Mutating a nanobody against a DUF2158 domain-containing protein

Target, a DUF2158 domain-containing protein: MIKDKEYLATLSQKPTRATDFKVGDKVTFTNDNGVVFTGLKVIGFSTAPFNGRFIHLDTDCYWMPKRPDQLTLEQ

Starting nanobody, numbered sequentially along the chain: QVQLQESGGGLVQAGGSLRLSCAASGSFLSISNAGWYRQAPGKQRELVAHSDSGGITKYADSVKGRFTISRDNAKNTVYLQMNSLKPEDTAVYYCNALIRLTRYLYHMYWGQGTQVTVSS

The two are predicted to dock like this:
Amino acid sequence: MIKDKEYLATLSQKPTRATDFKVGDKVTFTNDNGVVFTGLKVIGFSTAPFNGRFIHLDTDCYWMPKRPDQLTLEQ
Amino acid sequence: QVQLQESGGGLVQAGGSLRLSCAASGSFLSISNAGWYRQAPGKQRELVAHSDSGGITKYADSVKGRFTISRDNAKNTVYLQMNSLKPEDTAVYYCNALIRLTRYLYHMYWGQGTQVTVSS
């Protein structure tokens, strides 16, 4: 499944929970196994967050939101 | 340091074909996934084609059946074969790739872009 335009249209372009992250931010994601993914971009926010996960990134699994504590803002 | 460089863009008549290349250079373990995006003036950048680490490919509806993403791992190069080109395909085309730098570190790289112009 490509980054589906229809799916991407379901994401809010504004934070759906309290956070300083915004669409277009470059971020580092660290998964729960300690694997680090740098140079990623915030693409939207879930309208129905689950277990604190609501921030979507431009990865292969773009439909799987991340928690803010897994992300660090890059500059 | 890793760099992605696109090439193969240019001016082509409608109905024609172009093949874009995206060469990854530098020190890294592998290309994990890769994609082609395009951006026309005044429009948002859109995903055109994607190849995941397992080799599964996916395409935007507007290009299905006309464009093919492929890769040559020996040359660390990703390709976009564009057939049956239309004026609406005119855009700057960018490659990106998630590059595995070490066992536990990946980085998303972008190329500088290459212009494709399709005249009627």

All structures and outcomes here were computed, so they describe predicted interface quality that no experiment has confirmed.

The first variant carried N33D in CDR1, and its predicted effect was strongly negative. The nanobody's Asn33 had rested against the target's Asp60 and formed a hydrogen bond with it, whereas the mutant could not be placed on the target with confidence. Aspartate has nearly the shape of asparagine, but it replaces an amide that donates hydrogen bonds with a negative carboxylate, which Asp60 probably repelled. The starting design remained the running best.

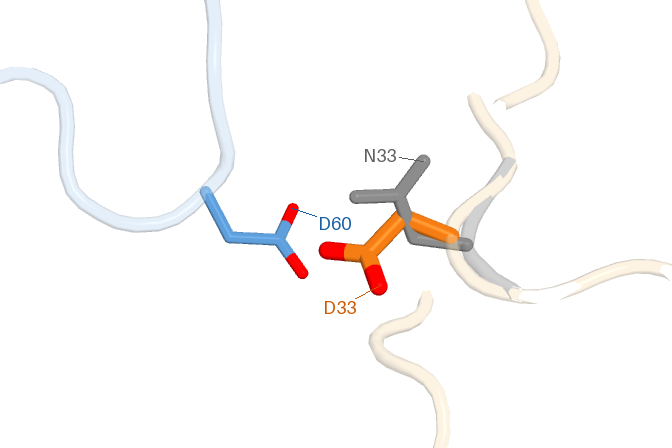
N33D near the target's Asp60, overlaid on the earlier design's pose, with the old side chain in gray, the new one in orange and target residues in blue. Dashes in these pictures mark polar contacts in a single prediction; the text follows the consensus of the predictions, so the two can differ.

The mutation D52A, in CDR2, was neutral in its predicted effect. The nanobody's Asp52 had only grazed the target's Asp60, and alanine did the same. Removing an acid near another acid might have been expected to help, but this one was probably too peripheral to matter. The mutation was not kept.

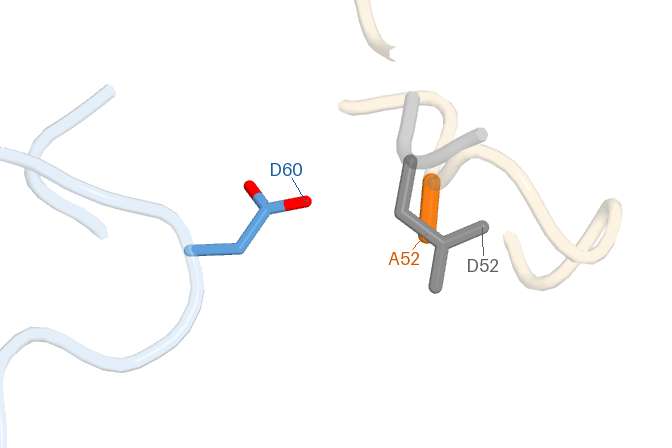
D52A beside the target's Asp60.

Y59F, also in CDR2, made no appreciable difference to the prediction. The nanobody's Tyr59 had brushed the target's Ile2, while phenylalanine, which lacks the hydroxyl, made no lasting contact. Losing so faint a contact apparently cost little, and the running best was unchanged.

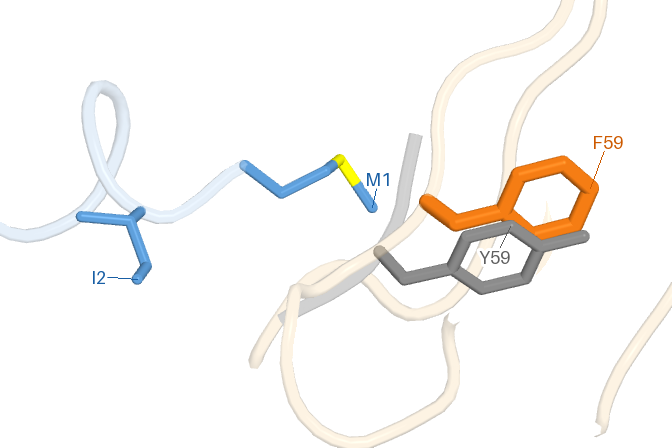
Y59F with the target's Met1 and Ile2.

Next came Y104M and Y106R together in CDR3, with a large negative predicted effect. The nanobody's Tyr104 had made a backbone hydrogen bond with the backbone of the target's Val36. Tyr106 had lain against the target's Val35 and Phe37 while its own backbone bonded to Val36 and Thr38, pairing the loop with a target strand. The double mutant had no reliable binding position and was discarded. Charged arginine seemed a poor match for that hydrophobic patch, although the two mutations could not be judged separately.

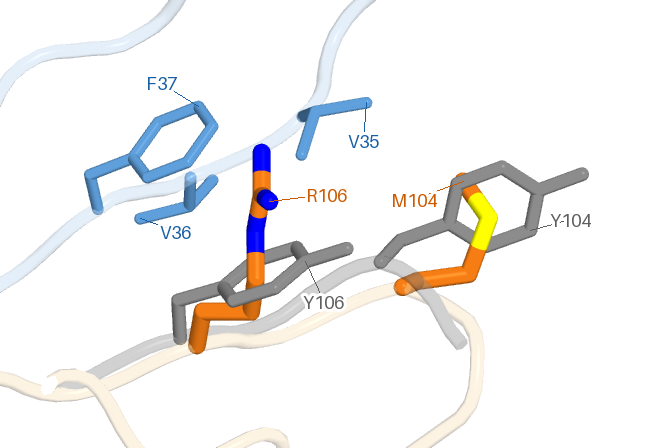
Y104M and Y106R overlaid on the earlier design's pose, with the target's Val35, Val36 and Phe37.

For Y106D alone, the predicted effect was severely negative. The contacts of Tyr106 gave way to an uncertain arrangement of the two proteins. Aspartate can in principle make the same backbone bonds, so the likely cause lay in the side chain: a short, charged group can hardly cover the target's Val35 and Phe37 as an aromatic ring does. Tyrosine stayed.

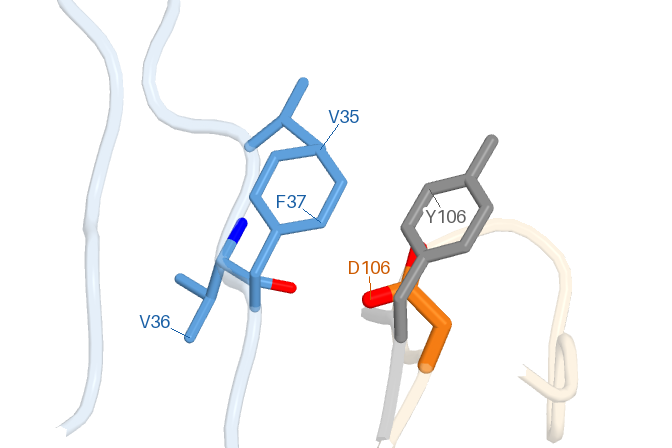
Y106D overlaid on the earlier design's pose, beside the target's Val35, Val36 and Phe37.

Combining Y59Q with Y104N had a positive predicted effect. The nanobody's Gln59, like the tyrosine before it, only skimmed the target's Ile2. Asn104 preserved the backbone bond to the target's Val36 and added a contact with Val35, so the large ring was evidently unnecessary for strand pairing. The visible change was at position 104, but neither mutation was tested alone and the gain belonged to the pair. This variant became the running best.

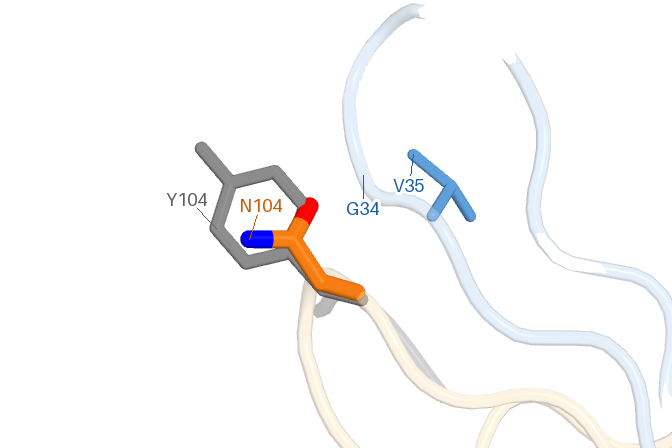
Y104N with the target's Gly34 and Val35.

On that background, the predicted effect of L105H in CDR3 was positive. The nanobody's Leu105 had leaned on the target's Val36. Histidine retained that contact, extended to Thr38 and formed a hydrogen bond with it. Neighboring side chains on a strand point in opposite directions, so Val36 and Thr38 share one face, which is partly hydrophobic and partly polar. A flat ring with hydrogen-bonding nitrogens plausibly suited that mixture better than leucine did. His105 joined the running best.

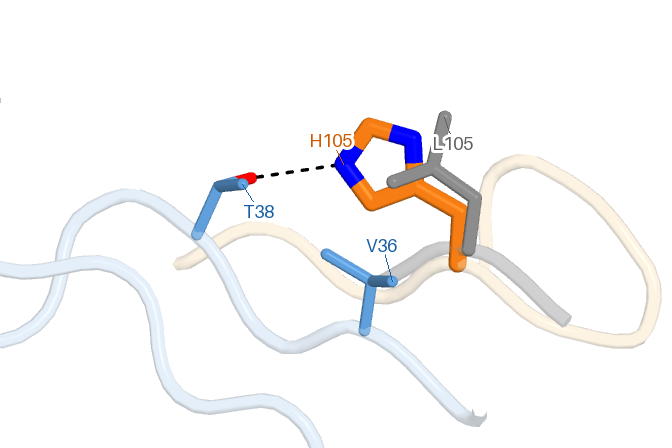
L105H against the target's Val36 and Thr38.

Y106D was then tried in the updated design, where its predicted effect was again strongly negative. Tyr106 had still been covering the target's Val35 and Phe37 and bonding to Val36 and Thr38, and with aspartate no dependable complex emerged. The newly adopted mutations did not compensate, and the variant was dropped.

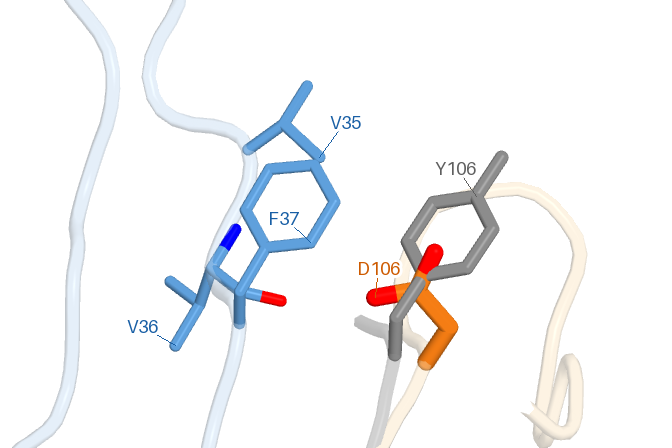
Y106D overlaid on the pose of the preceding running best, with the target's Val35, Val36 and Phe37.

A large negative predicted effect followed from Q59F together with Y106T. The nanobody's Gln59 had been marginal to the interface and Tyr106 central to it, and the double mutant's position on the target was uncertain. Phenylalanine at 59 had been tolerated in the starting design, so suspicion fell on Thr106. Threonine is uncharged and favors strands, but it was probably too small to cover the target's Val35 and Phe37. Neither mutation was retained.

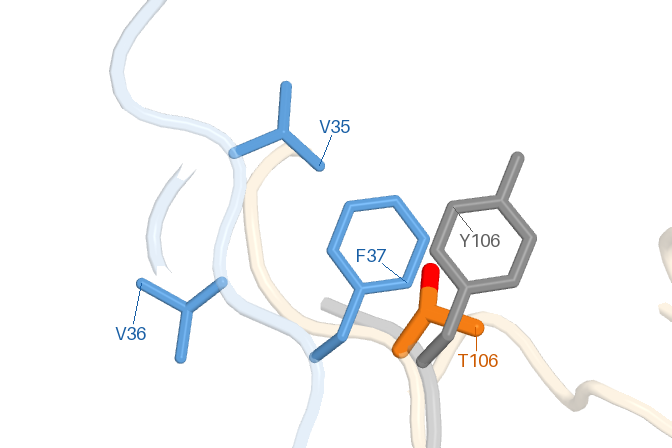
Y106T beside the target's Val35, Val36 and Phe37.

With L98F in CDR3, the predicted effect was positive. The nanobody's Leu98 had touched the target's Phe37 in the starting design but had no consistent contact in the running best. Phenylalanine reached Phe37, Leu40 and Thr59, probably because its larger ring could span this mostly hydrophobic surface. The nanobody also shifted: its His107 gained a contact with the target's Gly39 and its Met108 with Asp58, while its framework residue Leu47 left the target's Ile2. The variant became the running best.

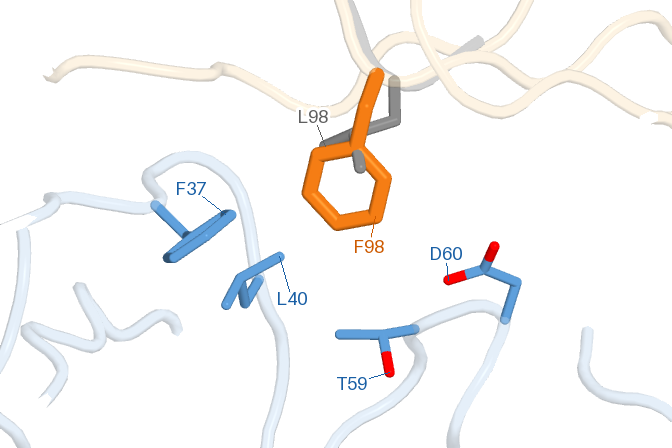
L98F with the target's Phe37, Leu40, Thr59 and Asp60.

The pair N33T and H105L proved strongly negative in the prediction. The nanobody's Thr33 hardly reached the target's Asp60, losing the hydrogen bond that asparagine had made, and Leu105 kept Val36 but gave up both the contact and the bond with Thr38. Elsewhere, the nanobody's His50 lost its hydrogen bond to Asp60, and His107 drew away from Gly39. Two polar anchors had been disturbed at once, so this variant could not apportion the damage. It was set aside.

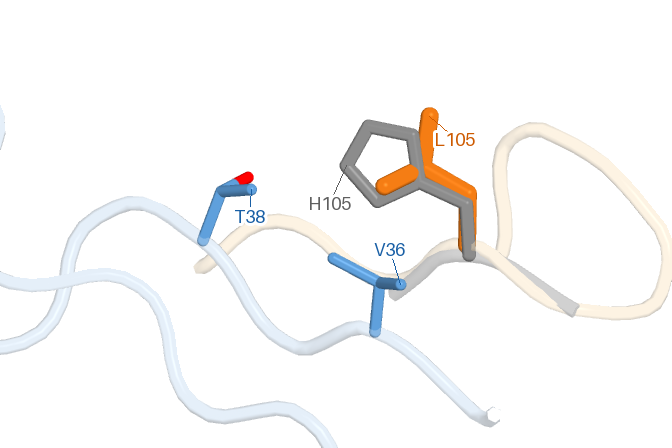
H105L with the target's Val36 and Thr38.

Y106E also had a heavily negative predicted effect. In place of the tyrosine's contacts along the target strand, there was no trustworthy model of the complex. Glutamate reaches farther than aspartate, but it still brings a charge and no ring to the target's Val35 and Phe37. The results at this position were all consistent with a need for a broad, largely nonpolar side chain, and Tyr106 remained.

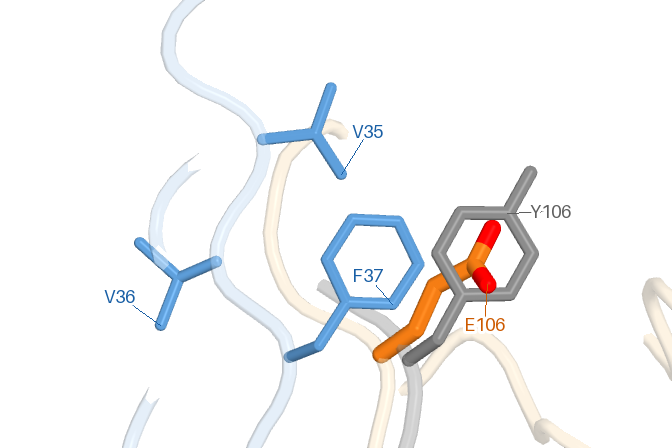
Y106E beside the target's Val35, Val36 and Phe37.

N104Y and H105L restored two starting residues, and their joint predicted effect was negative. At the nanobody's position 104, both asparagine and tyrosine showed only the backbone bond to the target's Val36, since the earlier contact with Val35 had already lapsed. Leu105 again lost the contact and hydrogen bond with Thr38, and His107 parted from Gly39. This agreed with the earlier benefit of histidine, although a contribution from position 104 could not be excluded. The running best stood.

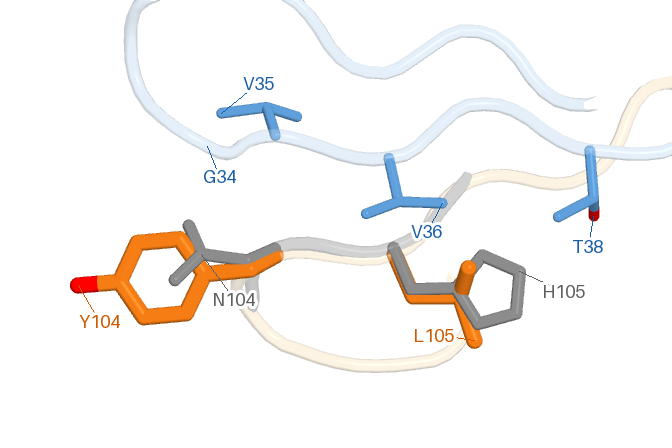
N104Y and H105L along the target's Gly34, Val35, Val36 and Thr38.

Tested alone, N33T had a large negative predicted effect. This time the nanobody's Thr33 both touched the target's Asp60 and formed a hydrogen bond with it, just as asparagine had, and the only contact lost was between His107 and the target's Gly39. These contacts did not explain so large a decline. Branched threonine may have met Asp60 with poorer geometry than the amide did. Asn33 was retained.

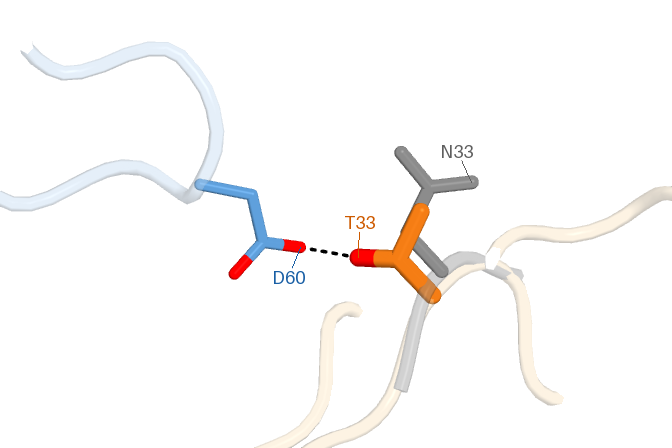
N33T beside the target's Asp60.

The predicted effect of M108F, in CDR3, was sharply negative. The nanobody's Met108 had made a backbone bond with the target's Thr38 and nestled against Leu40 and Asp58, but the phenylalanine variant could not be positioned reliably. Both side chains are hydrophobic, which suggested a problem of shape: flexible methionine can bend into a space that a rigid ring may not fit. The mutation was rejected.

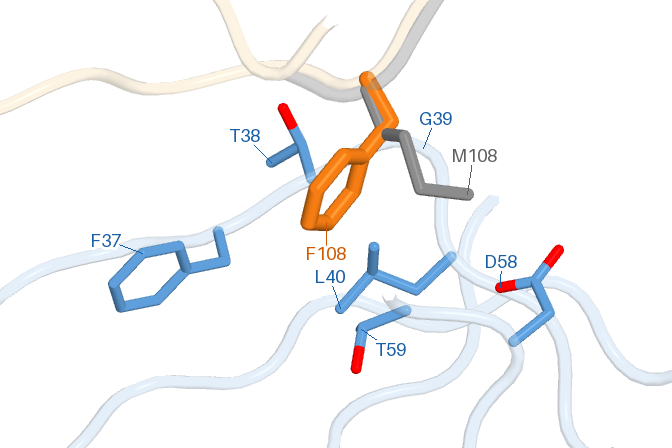
M108F overlaid on the earlier design's pose, with the target's Phe37, Thr38, Gly39, Leu40, Asp58 and Thr59.

F98T gave a strongly negative predicted effect. The nanobody's Phe98 had bridged the target's Phe37, Leu40 and Thr59, whereas threonine made no persistent contact. Asn104 regained its contact with the target's Val35, but that did not offset the loss. Like leucine before it, threonine probably lacked the reach to fill this site, and Phe98 was kept.

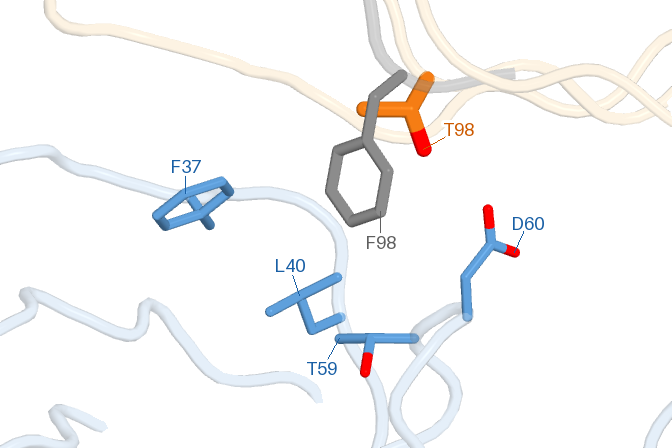
F98T with the target's Phe37, Leu40, Thr59 and Asp60.

The best design overall carried Y59Q, L98F, Y104N and L105H. Its modelled interface was confident, and the combined predicted effect relative to the start was strongly positive.

Final nanobody: QVQLQESGGGLVQAGGSLRLSCAASGSFLSISNAGWYRQAPGKQRELVAHSDSGGITKQADSVKGRFTISRDNAKNTVYLQMNSLKPEDTAVYYCNAFIRLTRNHYHMYWGQGTQVTVSS

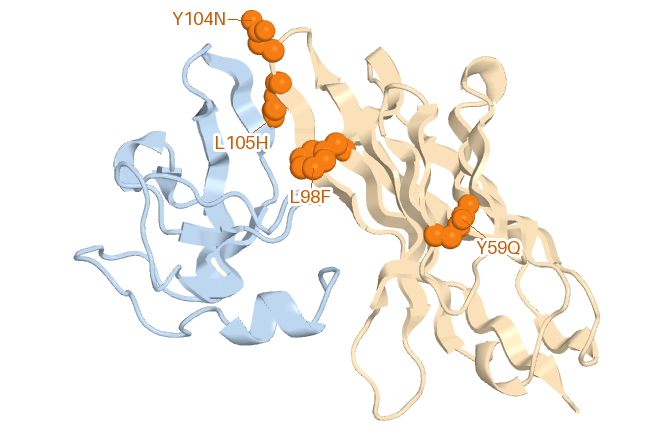
The final complex, with the target in pale blue, the nanobody in pale orange and the side chains that differ from the start as orange spheres.

Against this target, the predictions favored a CDR3 whose residues 104 to 108 ran along the target strand and formed backbone bonds with Val36 and Thr38. Its side chains did best with tyrosine at 106 over the target's Val35 and Phe37, phenylalanine at 98 across Phe37, Leu40 and Thr59, and flexible methionine at 108 against Leu40 and Asp58. Histidine was favored at 105, where it bonded to Thr38, as did the unmutated His107. The target's Asp60 was best served by the amide of the nanobody's Asn33, supported by a hydrogen bond from His50.

Nanobody positions 52 and 59 appeared tolerant, and 104 did not need a ring. The predictions argued against aspartate or threonine at 33, charged or small side chains at 106, a small side chain at 98, a return to leucine at 105 and phenylalanine at 108.